The target is the transcriptional regulator MraZ from an unclassified member of candidate division Zixibacteria: MSAFKGSHRIIIDEKNRLSLPAKLRRASQAAVNDQFVITLGLEGCLFVFAADEWQRIEDKLRNLSFTQANARMFIRMLLSQATDAELDRQGRITLPQSLLDQAKLKKEKEALVVGNLNRIEIWNTTVWENYLKNSSQTYEQVAESILL

The starting design is an 88-residue minibinder: DSDLDFLLMMYANALRQLFRNSRGRSVESVRAEARDIFEGFLAVLKELAKEYGDNAEELYAIYSRRARRIYRRFLRRLERRDRRKRAQ

A model of the two together, with the target as the first chain:
């Protein structure tokens, strides 16, 4: 699995589309198929997965066997949070308005697009800068803070 | 461990969405759904952790402890919200 790397400042256009940087697209198997999956991430950023990486996660969860109804419900809930996204001919994905709102992203404003191991992350730039200032936070602290 | 981190993150997001979307619901109903989410996460975590062989118990303990802290924080915030609602 190719890792996504680098950071780029990209403007979201008037139709809620964001151009995925070519460097990040070429590092992903999904860039060949133009298929991505978008979900809400920590601190209200957006996660963008290549379709093959999302399929790996989904297959792994689907192959687990559970007798507990709440486990099956949790998996259904987790998989339902994702939205399919396809690159247009100009290498842009369209961000659903509900996800833009939750991530505090706005059309015609700059977003920070970051590669992070097995995904692309899309951040409001102010939120990202504040996150970096508090970089002493553990993953546990970050996860707990999203309940604010 | 990117898969377990991702699982924990999605669990945390599920509780965040529950808190935001539940203002018109009884506290008992919200608490019950939060418990179902927490216990569902633990069940999935236990099975997924098995893929780590000898490290499965340790990883389960780490991630379950983190999930429990998030759950307790959710319950405290829910109780504070409910107290404010009753005081009005």
């Amino acid at each position: 699995m190719s890792a996504f790397k680098g950071s780029h400042r990209i403007i979201i256009d008037e139709k809620n589309r964001l151009s995925l940087p070519a460097k990040l697209r070429r590092a992903s198997q999904a860039a060949v198929n133009d298929q991505f999956v978008i979900t809400l991430g920590l601190e209200g950023c957006l996660f963008v997965f290549a379709a093959d990486e999302w399929q790996r996660i989904e297959d792994k969860l689907r192959n687990l066997s559970f007798t507990q109804a709440n486990a099956r419900m949790f998996i259904r809930m987790l998989l339902s949070q994702a939205t399919d996204a396809e690159l247009d001919r100009q290498g842009r994905i369209t961000l659903p308005q509900s996800l833009l709102d939750q991530a505090k992203l706005k059309k015609e404003k700059e977003a920070l697009v970051v590669g992070n191991l097995n995904r692309i992350e899309i951040w409001n730039t102010t939120v990202w800068e504040n996150y970096l200032k508090n970089s002493s936070q553990t993953y546990e602290q970050v996860a707990e803070s999203i309940l604010l | 461990d990117s898969d377990l981190d991702f699982l924990l993150m999605m669990y945390a997001n599920a509780l965040r969405q529950l808190f935001r979307n539940s203002r018109g619901r009884s506290v008992e109903s919200v608490r019950a759904e939060a418990r179902d989410i927490f216990e569902g996460f633990l069940a999935v975590l236990k099975e997924l952790a098995k893929e780590y062989g000898d490290n499965a118990e340790e990883l389960y303990a780490i991630y379950s402890r983190r999930a429990r802290r998030i759950y307790r924080r959710f319950l405290r915030r829910l109780e504070r919200r409910d107290r404010r609602k009753r005081a009005q």

The site on MraZ combines strand residues, including Leu40, Phe47 and Phe49, with a helical surface bearing Phe74, Met77 and Leu78, and extends to Arg56, Lys60 and the C-terminal Leu147. Binder helix 1 meets both strands and helices, helix 2 lies against the stretch from target Lys60 to Met77, and helix 3 faces the target's C-terminal segment. All structures and binding outcomes described here are computed predictions, not measurements.

## Design 1: Asp3→Asn/Asp5→Ser

In the starting design, binder Asp3 forms salt bridges with target Arg56 and Lys60 while lying near the like-charged Glu53, and binder Asp5 rests on target Tyr139. The variant is predicted to bind far worse and is discarded. Ser5 keeps the tyrosine contact, but Asn3 has no steady partner. Losing the salt bridges is a likely cause, although neither substitution is tested alone.

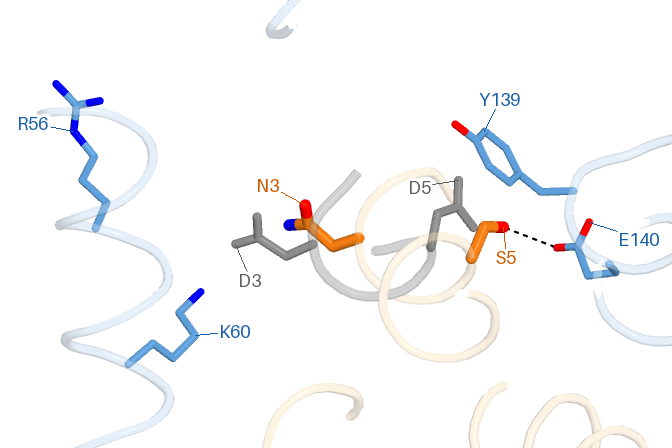
Asp3→Asn/Asp5→Ser, with old side chains in gray, new ones in orange, and target Arg56, Lys60, Tyr139 and Glu140 in blue. Throughout, dashed lines are the polar contacts of just the one model drawn; some don't hold up in repeat predictions, and the text doesn't count them.

## Design 2: Asp5→Trp/Gly40→Tyr

Binder Asp5 touches target Tyr139, while Gly40 in helix 2 only grazes target Asn70, Ala71 and Phe74. These substitutions are expected to hurt greatly. Trp5 reaches target Leu42, Phe47 and Arg119, and Tyr40 lies against target Asn70 and Phe74. Binder Tyr11 and Ile37 both lose that phenylalanine, suggesting that the added bulk disturbs existing packing.

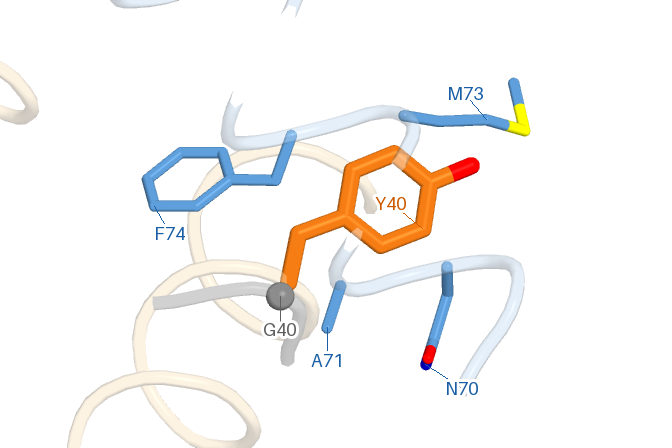
Gly40→Tyr beside target Asn70, Ala71, Met73 and Phe74.

## Design 3: Leu7→Glu/Val44→Leu

Leu7 in binder helix 1 contacts target Phe74, and Val44 in helix 2 sits among target Phe66, Ala71, Phe74 and Ile75. Predicted binding is far worse. The variant cannot be placed reliably, so its contacts are unknown. Burying a carboxylate on this nonpolar surface could be costly, as could crowding the valine's niche.

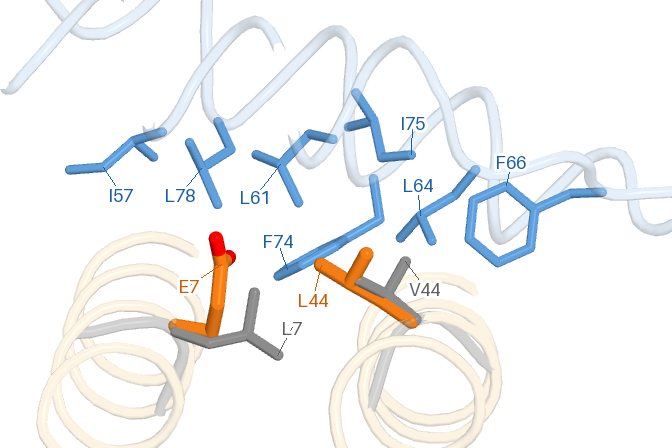
Leu7→Glu/Val44→Leu laid onto the earlier design's pose, with target Phe66, Phe74, Ile75 and Leu78.

## Design 4: Arg16→Trp/Arg77→Lys

Both binder arginines touch target Leu147; Arg77, in helix 3, also hydrogen bonds to its backbone and contacts target Leu148. The design is predicted to bind about as well as the start, which remains the running best. Trp16 stays on target Leu147, while Lys77 retains only Leu148. The hydrogen bond appears dispensable, unless the tryptophan compensates for it.

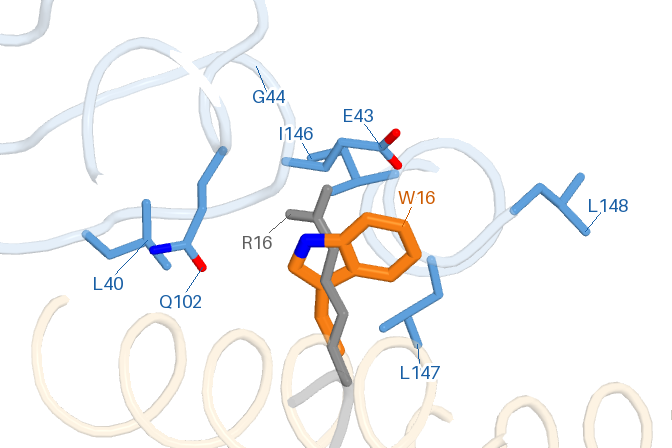
Arg16→Trp with target Leu40, Glu43, Ile146, Leu147 and Leu148.

## Design 5: Met9→Phe/Ala43→Met

Binder Met9 in helix 1 lies on target Gly41, Leu42 and Phe47, and Ala43 in helix 2 skims target Phe66, Gln68 and Ala71. The pair is expected to make little difference and is not kept. Phe9 holds target Leu42 and Phe47, and Met43 spreads over target Phe66, Gln68, Asn70 and Ala71. Binder Val44 loses target Ala71, so gains and losses may cancel.

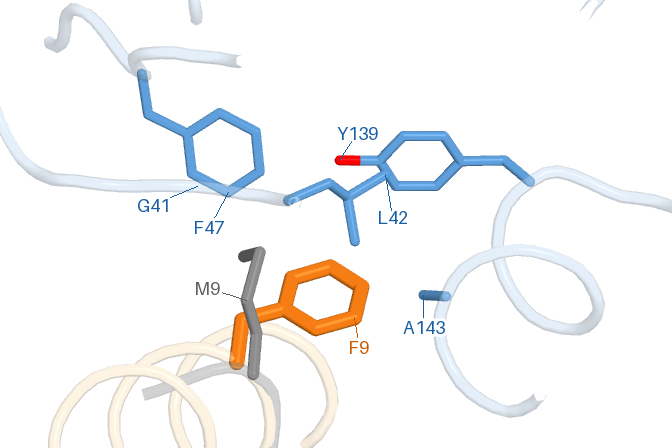
Met9→Phe near target Gly41, Leu42 and Phe47.

## Design 6: Leu7→Lys/Tyr11→Arg

Binder Leu7 and Tyr11, a helical turn apart, both press against target Phe74. With these substitutions the binder is predicted to bind far worse, and no dependable arrangement of the complex emerges. As with glutamate at position 7, the probable difficulty is stripping water from charged groups at a hydrophobic surface.

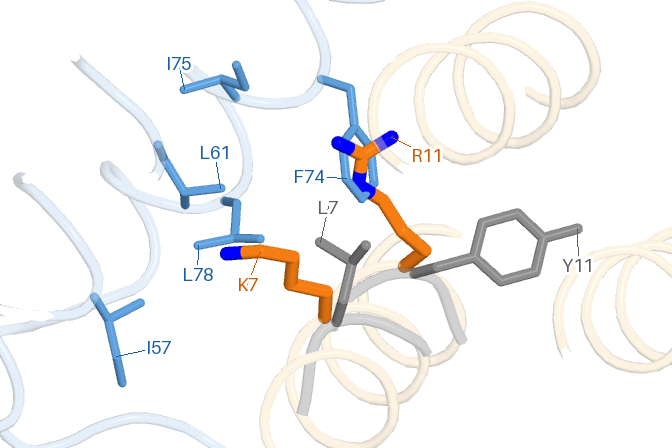
Leu7→Lys/Tyr11→Arg superimposed on the earlier design's pose, with target Leu61, Phe74 and Leu78.

## Design 7: Phe6→Gly/Gly40→Pro

Binder Phe6 nestles among target Phe49, Trp54 and Ile57, whereas binder Gly40 brushes target Asn70, Ala71 and Phe74. Far worse binding is predicted, and the binder's position becomes uncertain. Glycine removes the aromatic ring and proline tends to disrupt a helix, so either could be responsible.

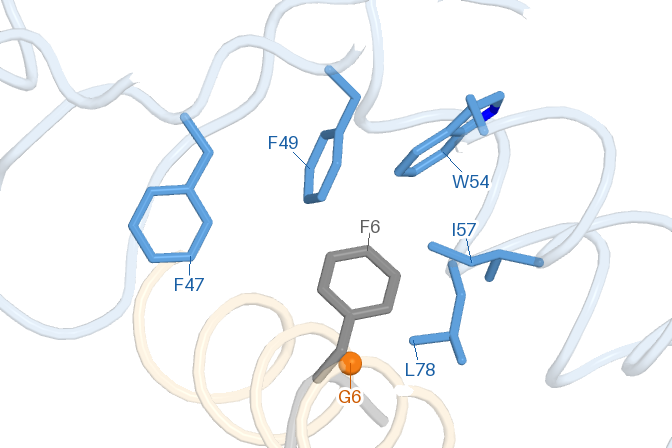
Phe6→Gly among target Phe47, Phe49, Trp54, Ile57 and Leu78.

## Design 8: Met9→Glu/Ala14→Phe

In helix 1, Met9 contacts target Gly41, Leu42 and Phe47, and Ala14 touches only target Met77. This design is predicted to bind better and becomes the running best. Phe14 reaches target Phe74, Met77, Leu78 and Gln81, while Glu9 rests on target Leu42. The ring plausibly fills hydrophobic space that alanine leaves empty, though the glutamate may also contribute.

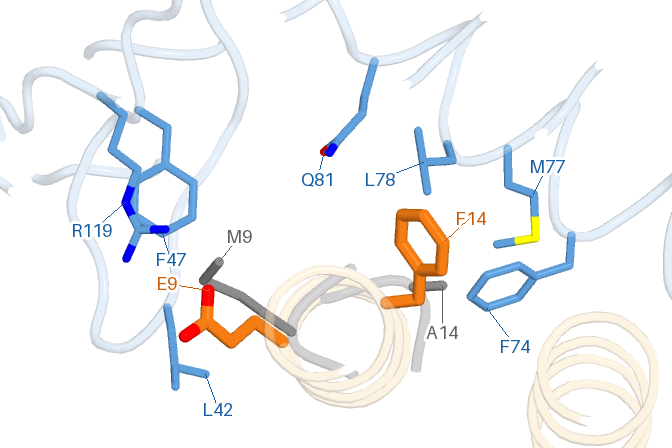
Met9→Glu/Ala14→Phe with target Leu42, Phe47, Phe74, Met77, Leu78 and Gln81.

## Design 9: Asn13→Thr/Ile70→Val

In the running best, binder Asn13 touches target Leu40 and hydrogen bonds to the backbone of Gly41. Ile70 in helix 3 contacts target Leu147. Predicted binding is essentially unchanged, so design 8 stands. Thr13 reproduces both asparagine interactions, while the shorter Val70 makes no lasting contact, a loss that seems tolerable in this pairing.

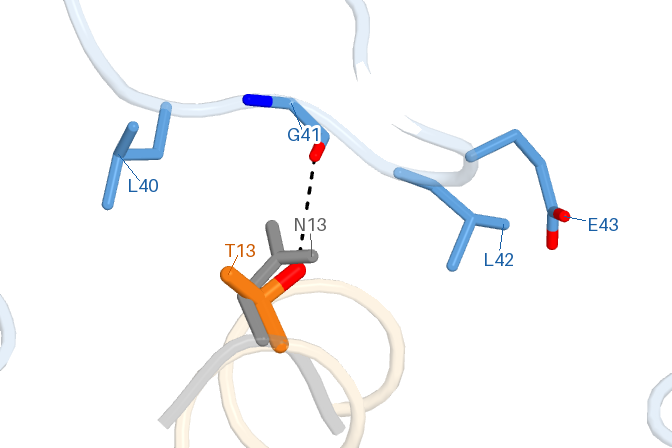
Asn13→Thr beside target Leu40, Gly41, Leu42 and Glu43.

## Design 10: Leu7→Ile/Phe41→Ile

Binder Leu7 and Phe41 converge on target Phe74 from helices 1 and 2. Replacing both is expected to hurt substantially. Ile7 keeps that contact and adds target Leu61, but Ile41 no longer engages the target, and binder Val44 also loses Phe74. Hydrophobicity alone seems insufficient here; side-chain reach and shape probably matter too.

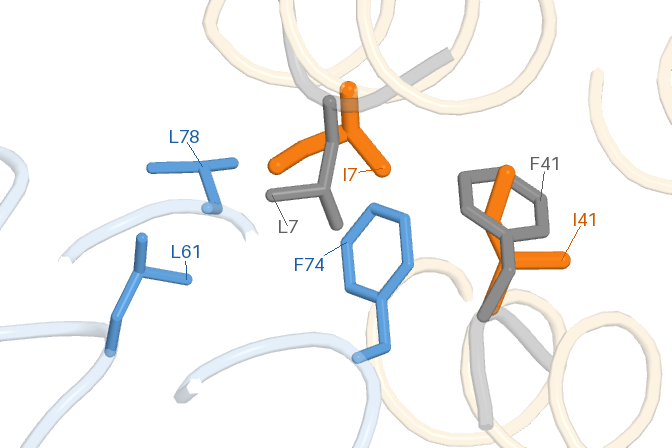
Leu7→Ile/Phe41→Ile with target Leu61, Phe74 and Leu78.

## Design 11: Asn13→Leu/Ile70→Leu

Binder Asn13 contacts target Leu40 and the Gly41 backbone, and binder Ile70 meets target Leu147. The two leucines are expected to help, and both join Glu9 and Phe14 in the running best. Leu13 gives up the hydrogen bond and lies across target Leu40 and Leu42, the latter now also touched by binder Ala12. Leu70 keeps target Leu147. Better nonpolar packing may explain the gain, but it cannot be assigned to one substitution.

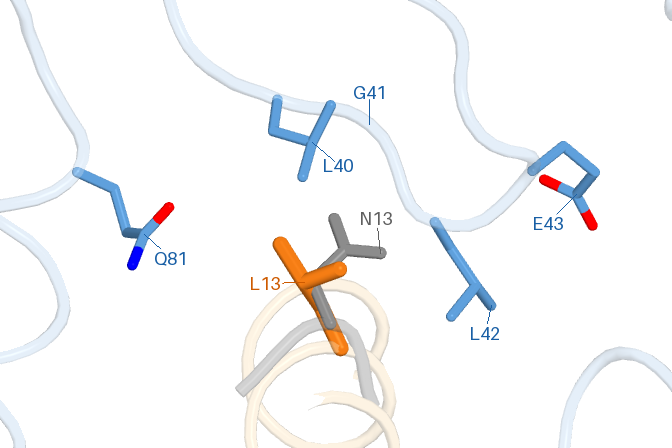
Asn13→Leu near target Leu40, Gly41, Leu42 and Gln81.

## Design 12: Phe6→Val/Ile37→Arg

Binder Phe6 now sits against target Phe47, Phe49, Trp54 and Ile57, and Ile37 in helix 2 covers target Phe74 and Met77. The variant is predicted to bind far worse than design 11. The binder shifts, with Val6 touching target Phe49, Trp54 and Leu78, and Arg37 scarcely reaching Met77. Binder Asp3 also loses its salt bridge to target Arg56. Two hydrophobic anchors are probably weakened at once.

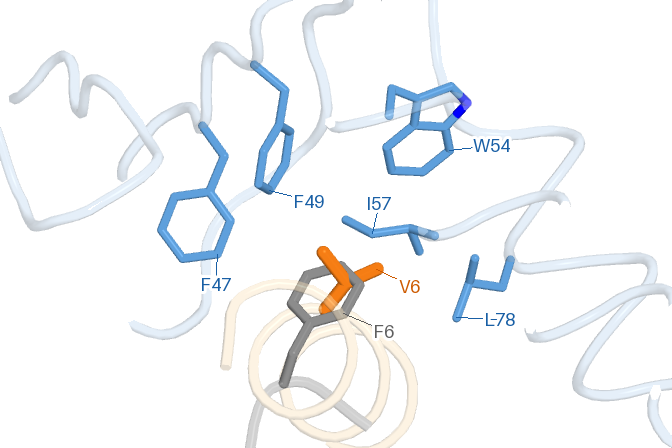
Phe6→Val among target Phe47, Phe49, Trp54, Ile57 and Leu78.

## Design 13: Gln17→Asn/Asp36→Glu

Both binder residues make only glancing contacts, Gln17 with target Leu40, Gln81 and Gln102, and Asp36 with target Asn70 and Met73. The prediction is for worse binding. Asn17 has no stable partner, and Glu36 settles on target Met73. Binder Leu7 and Ile37 lose target Phe74, which may account for the decline, although the local contacts do not show why this happens.

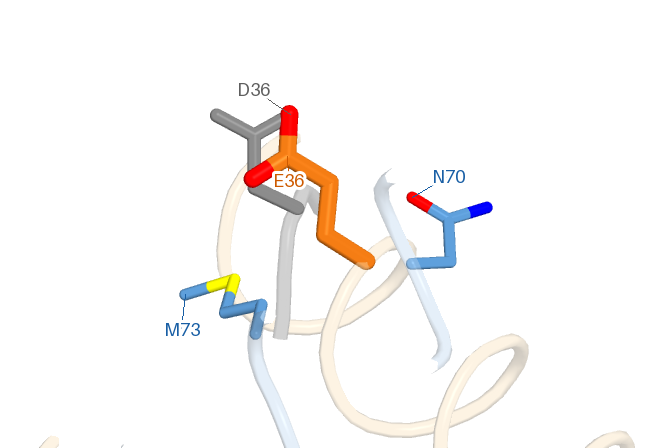
Asp36→Glu beside target Asn70 and Met73.

## Design 14: Asp36→Asn/Arg73→Val

Binder Asp36 lies at the fringe of target Asn70 and Met73, and Arg73 in helix 3 just reaches target Glu144. The substitutions are expected neither to help nor to hurt, leaving design 11 in place. Asn36 contacts target Met73, and Val73 contacts target Glu144 and Leu147. Extra packing at these margins appears to add little.

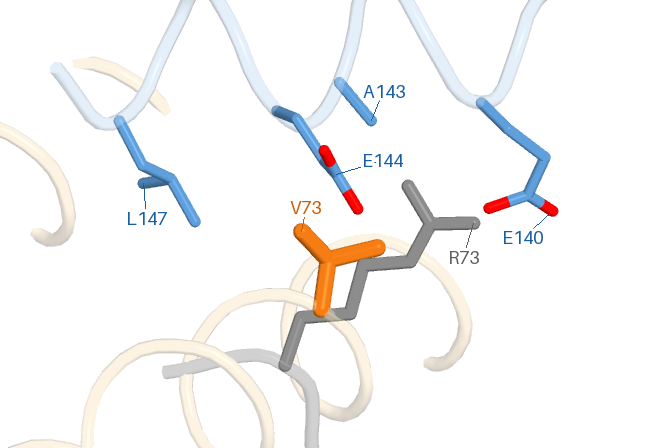
Arg73→Val with target Glu140, Ala143, Glu144 and Leu147.

## Design 15: Phe14→Ile/Ala43→Met

Binder Phe14 spans target Phe74, Met77, Leu78 and Gln81, while binder Ala43 touches target Ala71. This pair is predicted to bind worse. Ile14 keeps the hydrophobic partners but loses target Gln81, and Met43 adds target Gln68 and Asn70. Because Met43 is tolerated in design 5, loss of the ring is the likelier cause, though the backgrounds differ.

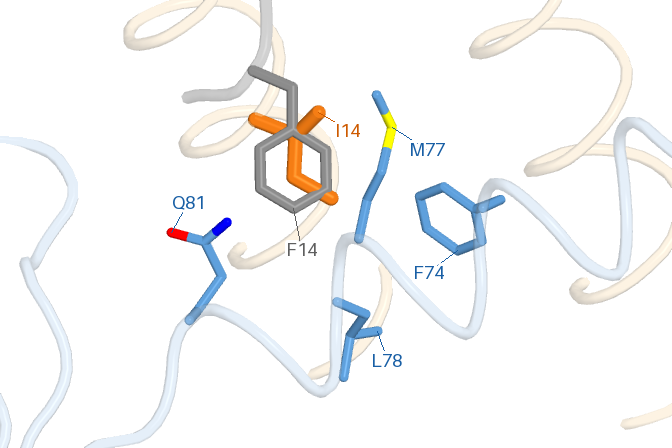
Phe14→Ile against target Phe74, Met77, Leu78 and Gln81.

## Design 16: Glu9→Met/Leu70→Ile

Both substitutions restore starting residues. Binder Glu9 lies on target Leu42 and Phe47, near the like-charged Glu43, and binder Leu70 touches target Leu147. The reversal is expected to hurt. Met9 retains both packing partners, while Ile70 only grazes target Leu147. Looser helix 3 packing is possible, but design 9 tolerates losing that contact, so the contacts do not settle the cause.

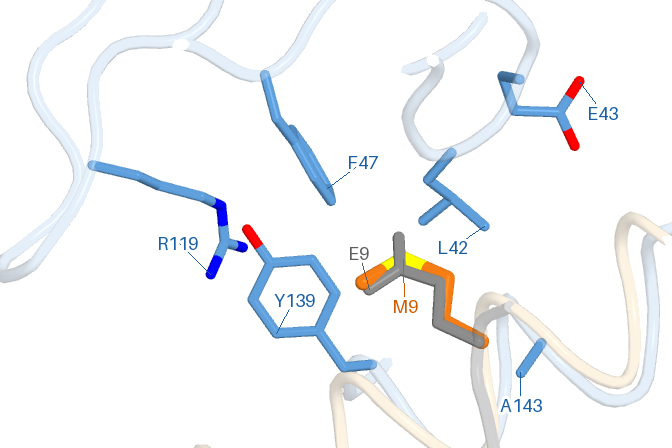
Glu9→Met with target Leu42, Glu43, Phe47 and Arg119.

## Design 17: Glu9→Trp/Phe14→Glu

Binder Glu9 contacts target Leu42 and Phe47, and binder Phe14 covers target Phe74, Met77, Leu78 and Gln81. Binding is predicted to be far worse. Trp9 keeps the same partners. Glu14 touches target Met77 and hydrogen bonds to Gln81 but abandons Phe74 and Leu78. A polar bond probably cannot repay the lost packing and the charge placed in a nonpolar patch.

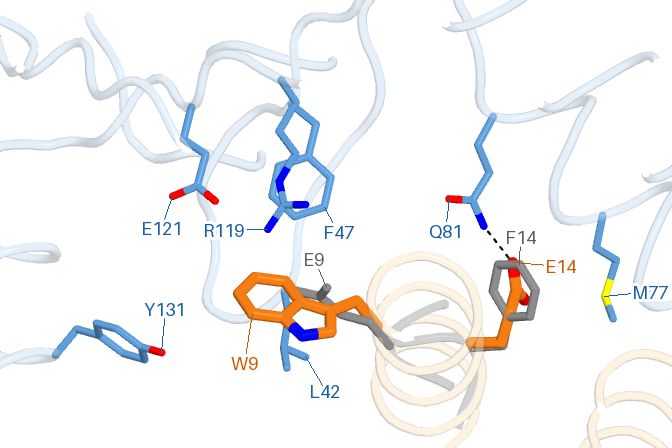
Glu9→Trp/Phe14→Glu with target Leu42, Phe47, Met77, Gln81 and Arg119.

## Design 18: Gly40→Glu/Arg77→Lys

Binder Gly40 lightly touches target Asn70, Ala71 and Phe74, as binder Arg77 does target Leu148. The design is predicted to bind far worse. Glu40 presses into target Asn70, Ala71, Met73 and Phe74 and hydrogen bonds to the Phe74 backbone, while Lys77 has no steady contact. Binder Leu13, Phe14 and Ile37 each lose packing. Since Lys77 is tolerated in design 4, crowding at position 40 is the more plausible cause.

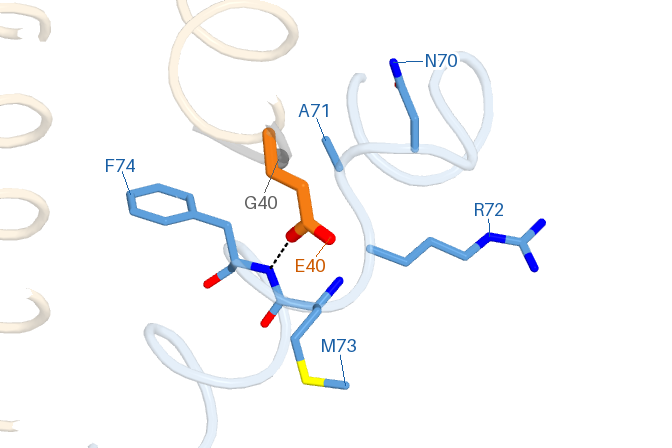
Gly40→Glu beside target Asn70, Ala71, Arg72, Met73 and Phe74.

## The resulting binder

The overall best is design 11: DSDLDFLLEMYALFLRQLFRNSRGRSVESVRAEARDIFEGFLAVLKELAKEYGDNAEELYAIYSRRARRLYRRFLRRLERRDRRKRAQ

It carries Met9→Glu/Asn13→Leu/Ala14→Phe/Ile70→Leu and is predicted to bind far better than the start, with a confidently modelled interface.

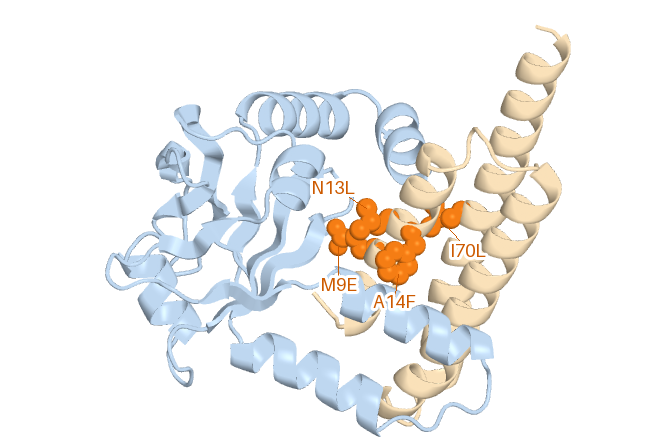
The whole final complex, with the target in pale blue, the binder in pale orange, and side chains that differ from the start as orange spheres.

The predictions favor a closely fitted hydrophobic face on binder helices 1 and 2. Binder Leu7, Tyr11, Phe14, Ile37, Phe41 and Val44 surround target Phe74, while binder Phe6 occupies the patch formed by target Phe47, Phe49, Trp54 and Ile57. The favored designs have aromatic rings at positions 6, 14 and 41. The best also has leucine at 13 against target Leu40 and Leu42, leucine at 70 against target Leu147, and glutamate at 9. Binder Asp3 and Glu51 supply acidic partners for target Lys60, with Asp3 also reaching Arg56.

The predictions disfavor charge at binder positions 7, 11, 14 and 37, smaller replacements for the three phenylalanines, and loss of the acid at position 3. Position 40 appears best left as glycine, since designs with tyrosine, proline or glutamate there are all predicted to bind far worse. Positions 16, 43, 73 and 77 look more permissive. Because every substitution comes paired with another, these preferences remain inferences, but together they favor filling nonpolar space while preserving the packing around target Phe74.